A nanobody against a DUF427 domain-containing protein

An aspartate on a helix stood out in the binding site of this alphaproteobacterial DUF427 domain-containing protein, its negative charge paired with arginines of the starting nanobody. Nearby lay a strand, which the nanobody's CDR3 met backbone to backbone, and a loop bearing a glutamine and a proline. All structures and effects described here were computed, not measured in experiments.

Target: MQGGKQPGPDHPITLEPTNSKVIVRIGSTIVAESSDALLLRETSHQPVFYIPRSDVMMDCLKRSATRTHCPYKGDASYFSVDGGTKDIAWSYVDPFDHMNAIKAYLAFYPDRVDAIETVPM

Starting nanobody: QVQLVESGGGVVQAGGSLRLSCAASGSNVIIIRMAWYRQAPGNVRRLVAAIRTANGDINYEDSVRGRFTISRDNAENTVSLQMNSLKPEDTAIYYCNVSTFNPNRLSYRSSWGQGTQVTVSS

In silico complex, binder last:
Amino acid sequence: MQGGKQPGPDHPITLEPTNSKVIVRIGSTIVAESSDALLLRETSHQPVFYIPRSDVMMDCLKRSATRTHCPYKGDASYFSVDGGTKDIAWSYVDPFDHMNAIKAYLAFYPDRVDAIETVPM
Amino acid sequence: QVQLVESGGGVVQAGGSLRLSCAASGSNVIIIRMAWYRQAPGNVRRLVAAIRTANGDINYEDSVRGRFTISRDNAENTVSLQMNSLKPEDTAIYYCNVSTFNPNRLSYRSSWGQGTQVTVSS
Repeated sequence: MQGGKQPGPDHPITLEPTNSKVIVRIGSTIVAESSDALLLRETSHQPVFYIPRSDVMMDCLKRSATRTHCPYKGDASYFSVDGGTKDIAWSYVDPFDHMNAIKAYLAFYPDRVDAIETVPM
Repeated sequence: QVQLVESGGGVVQAGGSLRLSCAASGSNVIIIRMAWYRQAPGNVRRLVAAIRTANGDINYEDSVRGRFTISRDNAENTVSLQMNSLKPEDTAIYYCNVSTFNPNRLSYRSSWGQGTQVTVSS
């Protein structure tokens, strides 16, 4: 999607390969497991793992009506655990062009899952 | 790994007050959120109040707004819940919940206390 604010010195955003396997867990269930996650760092925020949708157990999730807007990334859609915690993950299905690397990837709220862990490769 | 020590539960008459406390300890972790949840018999565990450490944002369940106050001691990594004007429907097991980030491992974890019973008699 065209538009959006460009990251810069006042609001830096970087994306890097993780070089690790990323595992997201709710209870004893692994809801995502990926060696292809991107690590997003944004200004002074804690790092966020963006996980390819193919590495997420999408059958465990349902789409939510929640929508938000980030001036730098675009419009986010949300996913909940079916029969469980609301809005545990978000995704930019049509991000601004400068954020296209995370298109359709899922990111998880660390406080709405039990763990997001890395395993060295 | 974060260890949580909860205290302050008990039995109180309706209209009374209690203060819950939860101390979090652990090495190599940054606490990003501290919260209290409660679970009444036959019900799911529900958020009561939460505070984010970076900006101090506070969220309350509607039924406790104005009666309960969450606060954090930044130096001691202790979260407290002051519960005033207690009602019988506040009877539940109250759980401390702490979300952490380990910058050395690039890992996030959520940890739960063992729970403390609060009983409000009419």

Numbering is sequential along each chain rather than by an antibody scheme. Every substitution was made in the nanobody, and each variant was built from and compared with the best design so far, called the current lead.

Step 1. R52K shortened an arginine in CDR2 that formed a salt bridge with the helix aspartate, target D111. Predicted recognition of the target was essentially intact, and the starting design remained the current lead. K52 kept no steady contact, so this bridge appeared dispensable, perhaps because nanobody R33 also paired with the aspartate.

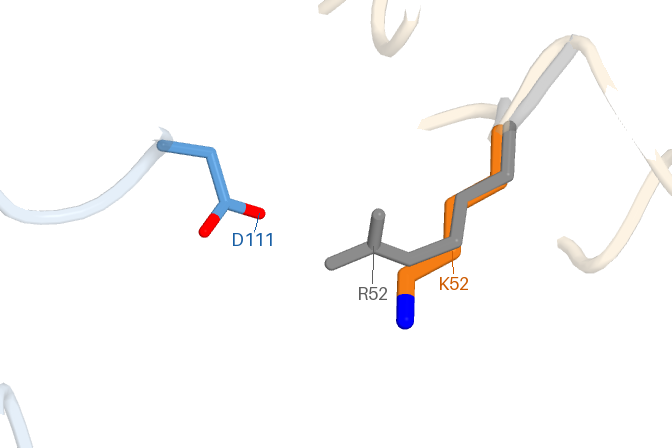
R52K beside target D111, with the old side chain gray, the new one orange and target residues blue. These views use one predicted model apiece and draw its polar contacts as dashes; the description keeps to bonds found in a majority of the models.

Step 2. R33N/R52W/Y108R replaced both arginines paired with target D111, along with a CDR3 tyrosine. That tyrosine lay against target Q46, P110 and I116 and hydrogen-bonded to the backbones of P47 and I116. Predicted binding strength fell far below that of the current lead. No reliable binding arrangement emerged, and the loss of the salt bridges could not be separated from the loss of the ring.

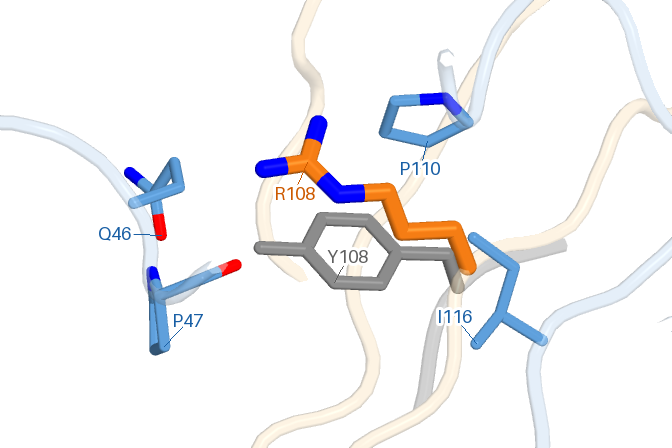
Y108R with target Q46, P47, P110 and I116, the variant laid onto the earlier design's pose.

Step 3. R105T/Y108F removed the tyrosine's hydroxyl and replaced a CDR3 arginine that made a backbone hydrogen bond to target T118. The modelled interaction was greatly weakened. T105 kept its bond, and F108 kept the packing and backbone pairing but lost the bond to target P47. Nanobody L106 gained contact with target F49, while nanobody I32 left target P110. The missing hydroxyl was a plausible cause, although it was not tested alone.

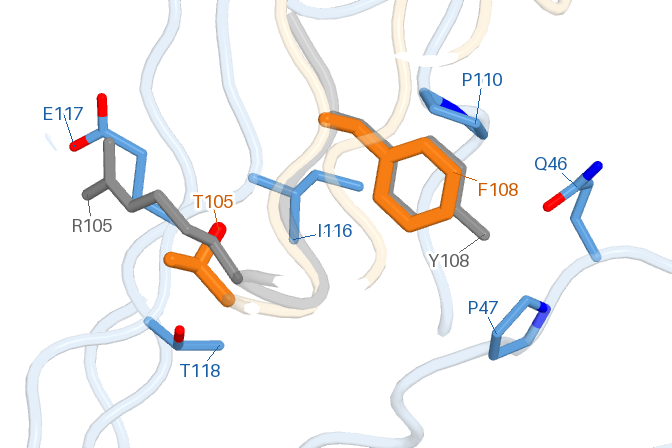
Y108F and R105T with target Q46, P47, P110, I116, E117 and T118.

Step 4. R105Y/L106I/S110R altered the residue bonded to target T118, a leucine that only grazed the surface, and a serine that rested on target D114 and paired with its backbone. Computed recognition was about unchanged, and the variant was not carried forward. Y105 retained the backbone bond, and I106 settled against target L39, P47 and F49. R110 added a salt bridge to target D114, packing on R112 and V113, and bonds to the D111 and V113 backbones. These extra contacts brought no evident net benefit.

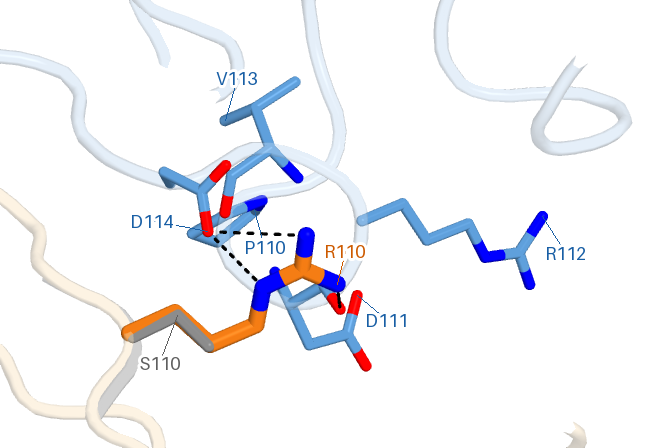
S110R with target P110, D111, R112, V113 and D114.

Step 5. S99R put a long, positive side chain in place of a CDR3 serine that sat against target D111. Binding was predicted to be far weaker than for the current lead. The complex could not be modelled with confidence. Although opposite charges attract, another arginine may have been hard to accommodate beside those already surrounding the aspartate.

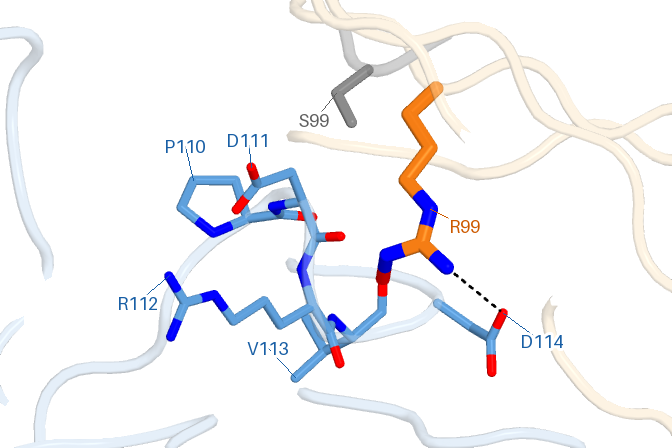
S99R alongside target residues P110 through D114.

Step 6. F101R exchanged a CDR3 phenylalanine resting on target P47 for arginine. The computed interaction was much weakened, and the nanobody found no dependable placement. Proline packs well against an aromatic face, which a flexible, charged side chain probably could not replace.

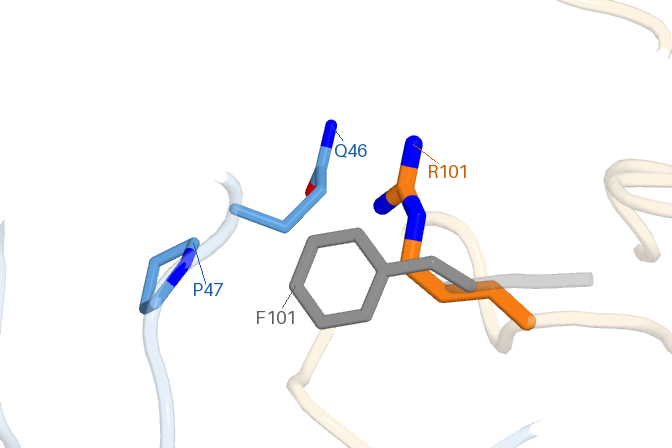
F101R near target Q46 and P47.

Step 7. S107V/S110Y enlarged a serine that brushed target I116, E117 and T118, and the serine paired with target D114. Predicted recognition was far poorer, with no trustworthy model of the complex. Either substitution might have disturbed the fit of CDR3 along the strand.

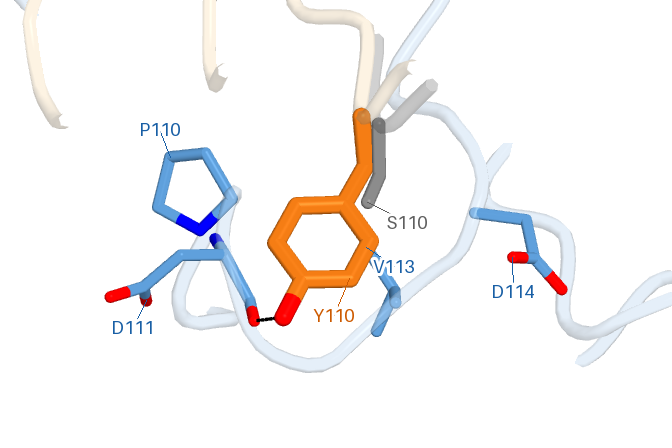
S110Y with target P110, D111, V113 and D114.

Step 8. R52N/F101V removed the CDR2 salt bridge to target D111 and the ring on target P47. Expected binding strength was far below that of the current lead, and the binding geometry became uncertain. Since step 1 had lost the same bridge at little cost, suspicion fell mainly on valine, which offers proline a smaller, nonaromatic surface.

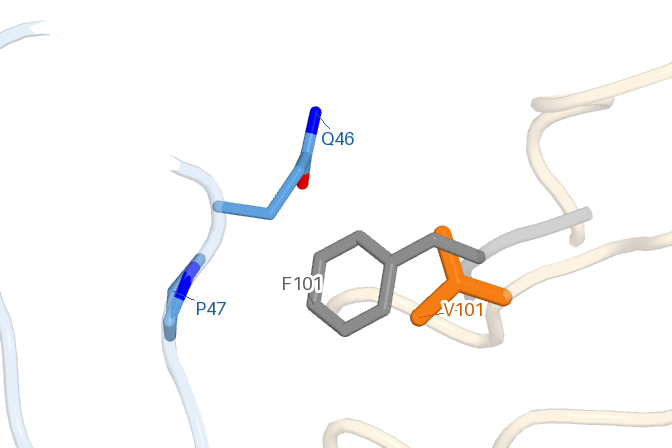
F101V beside target Q46 and P47.

Step 9. R105L/Y108R replaced the residue bonded to target T118 and the tyrosine lying between the target's loop, helix and strand. The modelled interaction was severely weakened, and no convincing complex formed. Leucine could in principle keep a backbone bond, so placing a charge against target P110 and I116 seemed the likelier problem.

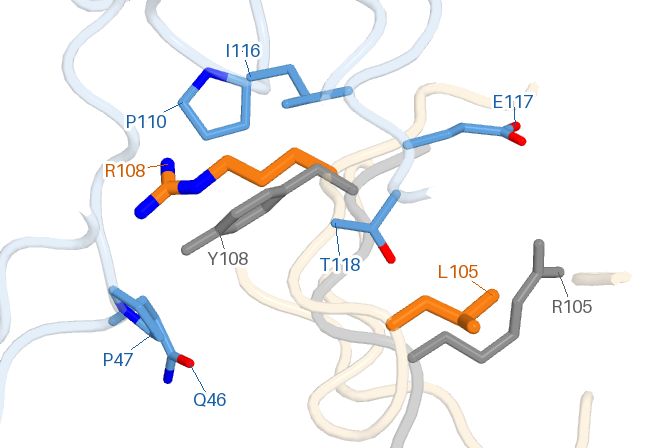
Y108R and R105L with target Q46, P47, P110, I116, E117 and T118, superposed on the earlier design's pose.

Step 10. Y108L changed only the tyrosine that contacted target Q46, P47, P110 and I116. Computed recognition was much poorer, and the nanobody's position was unresolved. Hydrophobicity alone was evidently insufficient, probably because leucine lacked both the flat ring and the hydroxyl.

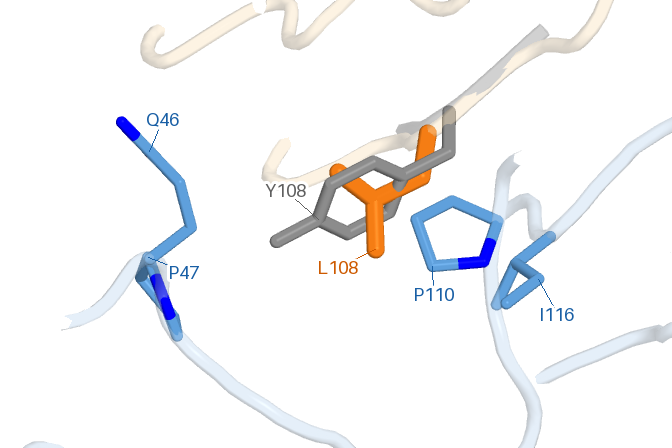
Y108L among target Q46, P47, P110 and I116.

Step 11. R109Y replaced a CDR3 arginine that formed a salt bridge with target E117 but also lay close to the positive target R25. Predicted binding strength rose, and this variant became the current lead. Y109 lay against target A115 and E117 and hydrogen-bonded to the glutamate. Relief of charge repulsion, together with the new packing, probably outweighed the lost bridge.

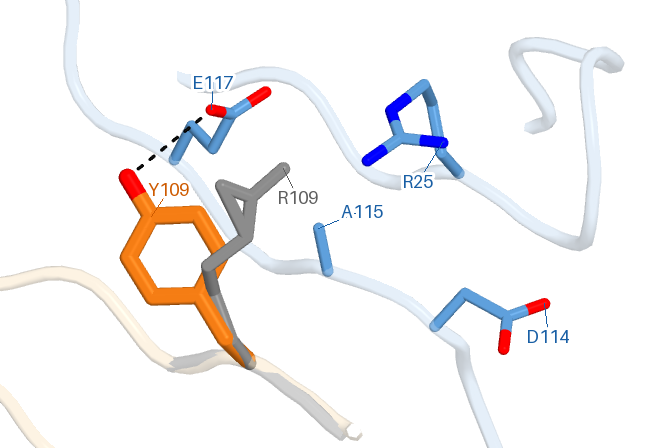
R109Y with target R25, D114, A115 and E117.

Step 12. R52W/F101W introduced tryptophans in place of the arginine paired with target D111 and the phenylalanine on target P47. The modelled interaction was strengthened, and both substitutions were carried forward. W52 scarcely reached the aspartate, whereas W101 spanned target P47 and F49. Nanobody Y108 also gained contact with F49, and nanobody L106 made a backbone bond to target T118. Broader coverage by W101 was a reasonable explanation, though neither substitution was isolated.

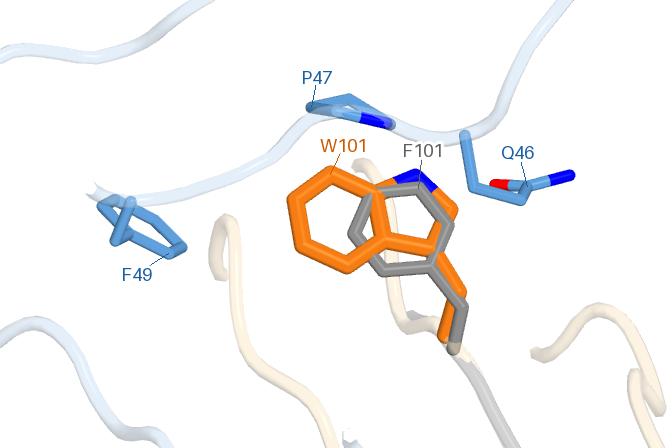
F101W with target Q46, P47 and F49.

Step 13. R33M/S110F replaced the CDR1 arginine bridging to target D111 and the serine on target D114. Predicted recognition was far poorer, and no credible bound arrangement was found. The aspartate had lost its remaining positive partner, and a nonpolar ring had entered a polar region. Either could have accounted for the decline.

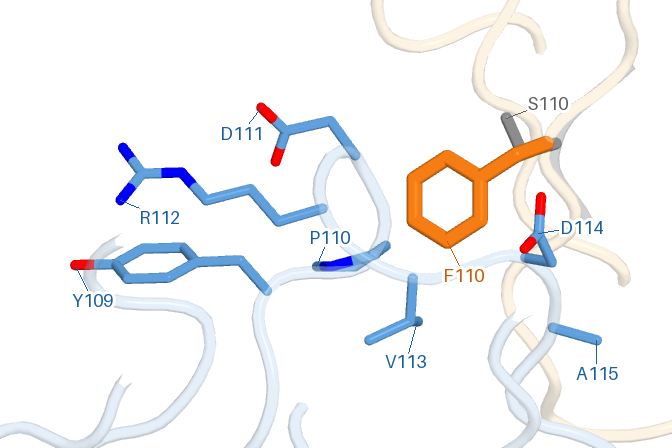
S110F with target residues Y109 through A115, the variant overlaid on the earlier design's pose.

Step 14. S99L/S107T/S110N altered three serines: S99 touched target D111, S107 now hydrogen-bonded to the backbone of target T118, and S110 paired with target D114. Binding was predicted to be stronger, making this variant the current lead. L99 covered target P110 as well as D111, and T107 leaned on target E117 instead of bonding to T118. N110 kept the backbone pairing and added hydrogen bonds to the backbones of target P110 and V113. Nanobody L106 lost its bond to T118, and nanobody Y109 its packing on E117. A closer fit around the helix may have compensated, but the individual contributions were unknown.

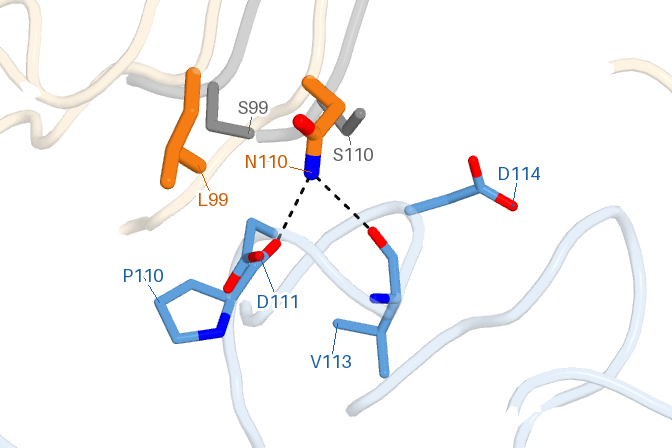
S110N and S99L with target P110, D111, V113 and D114.

Step 15. L99S/R105K/Y108T restored the serine beside target P110 and D111, changed the residue bonded to target T118, and shortened the tyrosine, whose contacts now included target F49. The computed interaction was greatly weakened, leaving no well-defined complex. Threonine has a hydroxyl but was probably too short to place it as tyrosine did, and losing the leucine may have added to the cost.

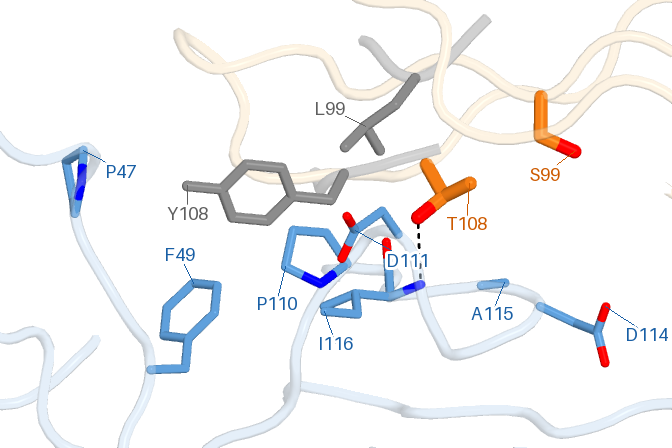
Y108T and L99S with target P47, F49, P110, D111, D114, A115 and I116.

Step 16. W52P/Y108R/Y109G removed three aromatic side chains: W52, by now resting on target D111, Y108 between loop, helix and strand, and Y109 on target A115. Expected recognition was far poorer, and the docking was unreliable. Besides the lost packing, proline and glycine could have changed the shapes of their loops, so no single cause could be assigned.

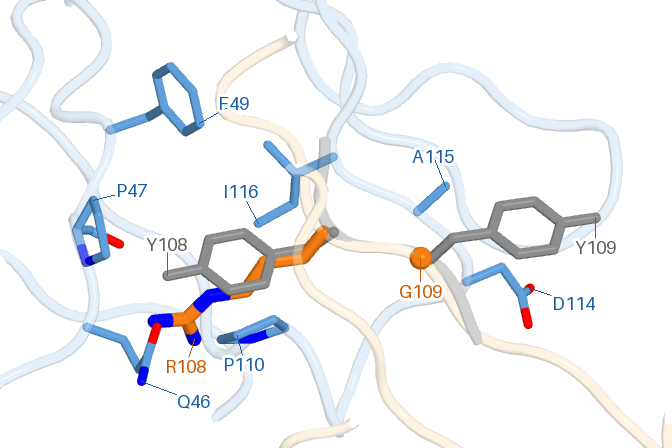
Y108R and Y109G with target Q46, P47, F49, P110, D114, A115 and I116, placed on the earlier design's pose.

Step 17. Y108D substituted a short, acidic residue for the ring contacting target Q46, P47, F49, P110 and I116. Predicted binding strength was far lower than for the current lead, and no placement could be trusted. Aspartate would leave this largely nonpolar space unfilled and be costly to remove from water.

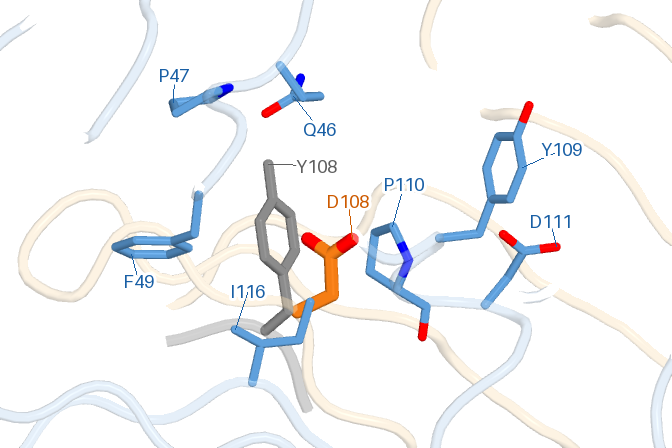
Y108D with target Q46, P47, F49, Y109, P110, D111 and I116, shown in the earlier design's pose.

Step 18. L106I/Y108D combined the same tyrosine replacement with a change to the leucine, now lying against target T118. The modelled interaction was again much weakened, without a dependable structure. Y108D alone had sufficed for a large loss, and isoleucine evidently did not offset it.

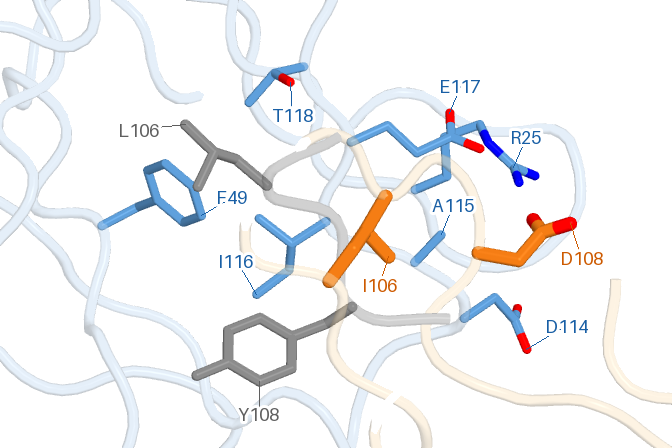
Y108D and L106I with target R25, F49 and D114 through T118, aligned to the earlier design's pose.

The best design overall was that of step 14, R52W/S99L/F101W/S107T/R109Y/S110N. It gave a confidently modelled interface and was predicted to bind far better than the starting nanobody.

Final nanobody: QVQLVESGGGVVQAGGSLRLSCAASGSNVIIIRMAWYRQAPGNVRRLVAAIWTANGDINYEDSVRGRFTISRDNAENTVSLQMNSLKPEDTAIYYCNVLTWNPNRLTYYNSWGQGTQVTVSS

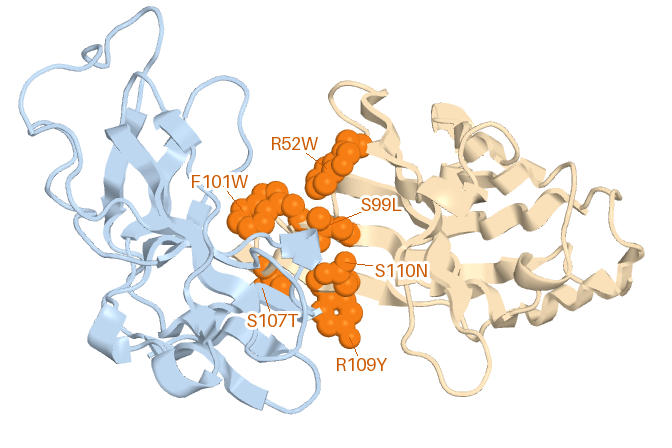
The whole final complex, with the target pale blue, the nanobody pale orange and side chains differing from the start as orange spheres.

Above all, the predictions favored tyrosine at nanobody position 108, with its ring among target Q46, P47, F49, P110 and I116 and a hydrogen bond to the P47 backbone. Every variant lacking it fared far worse, although only leucine and aspartate were tested alone. They also favored an aromatic residue at nanobody position 101, with tryptophan reaching both target P47 and F49, and tyrosine over arginine at position 109, near target R25.

At the helix, the favored designs kept nanobody R33 paired with target D111, though its role was never isolated, while the bridge from position 52 was expendable. Leucine at nanobody position 99 and asparagine at 110 suited this region as part of a joint substitution with T107. Along the strand, nanobody positions 105, 108 and 110 supplied backbone hydrogen bonds to target T118, I116 and D114.

The predictions disfavored arginine at nanobody positions 99, 101 and 109, and any replacement tried for Y108. Aromatic residues at position 110 and valine at 101 also warranted caution, having appeared only in combinations that fared poorly.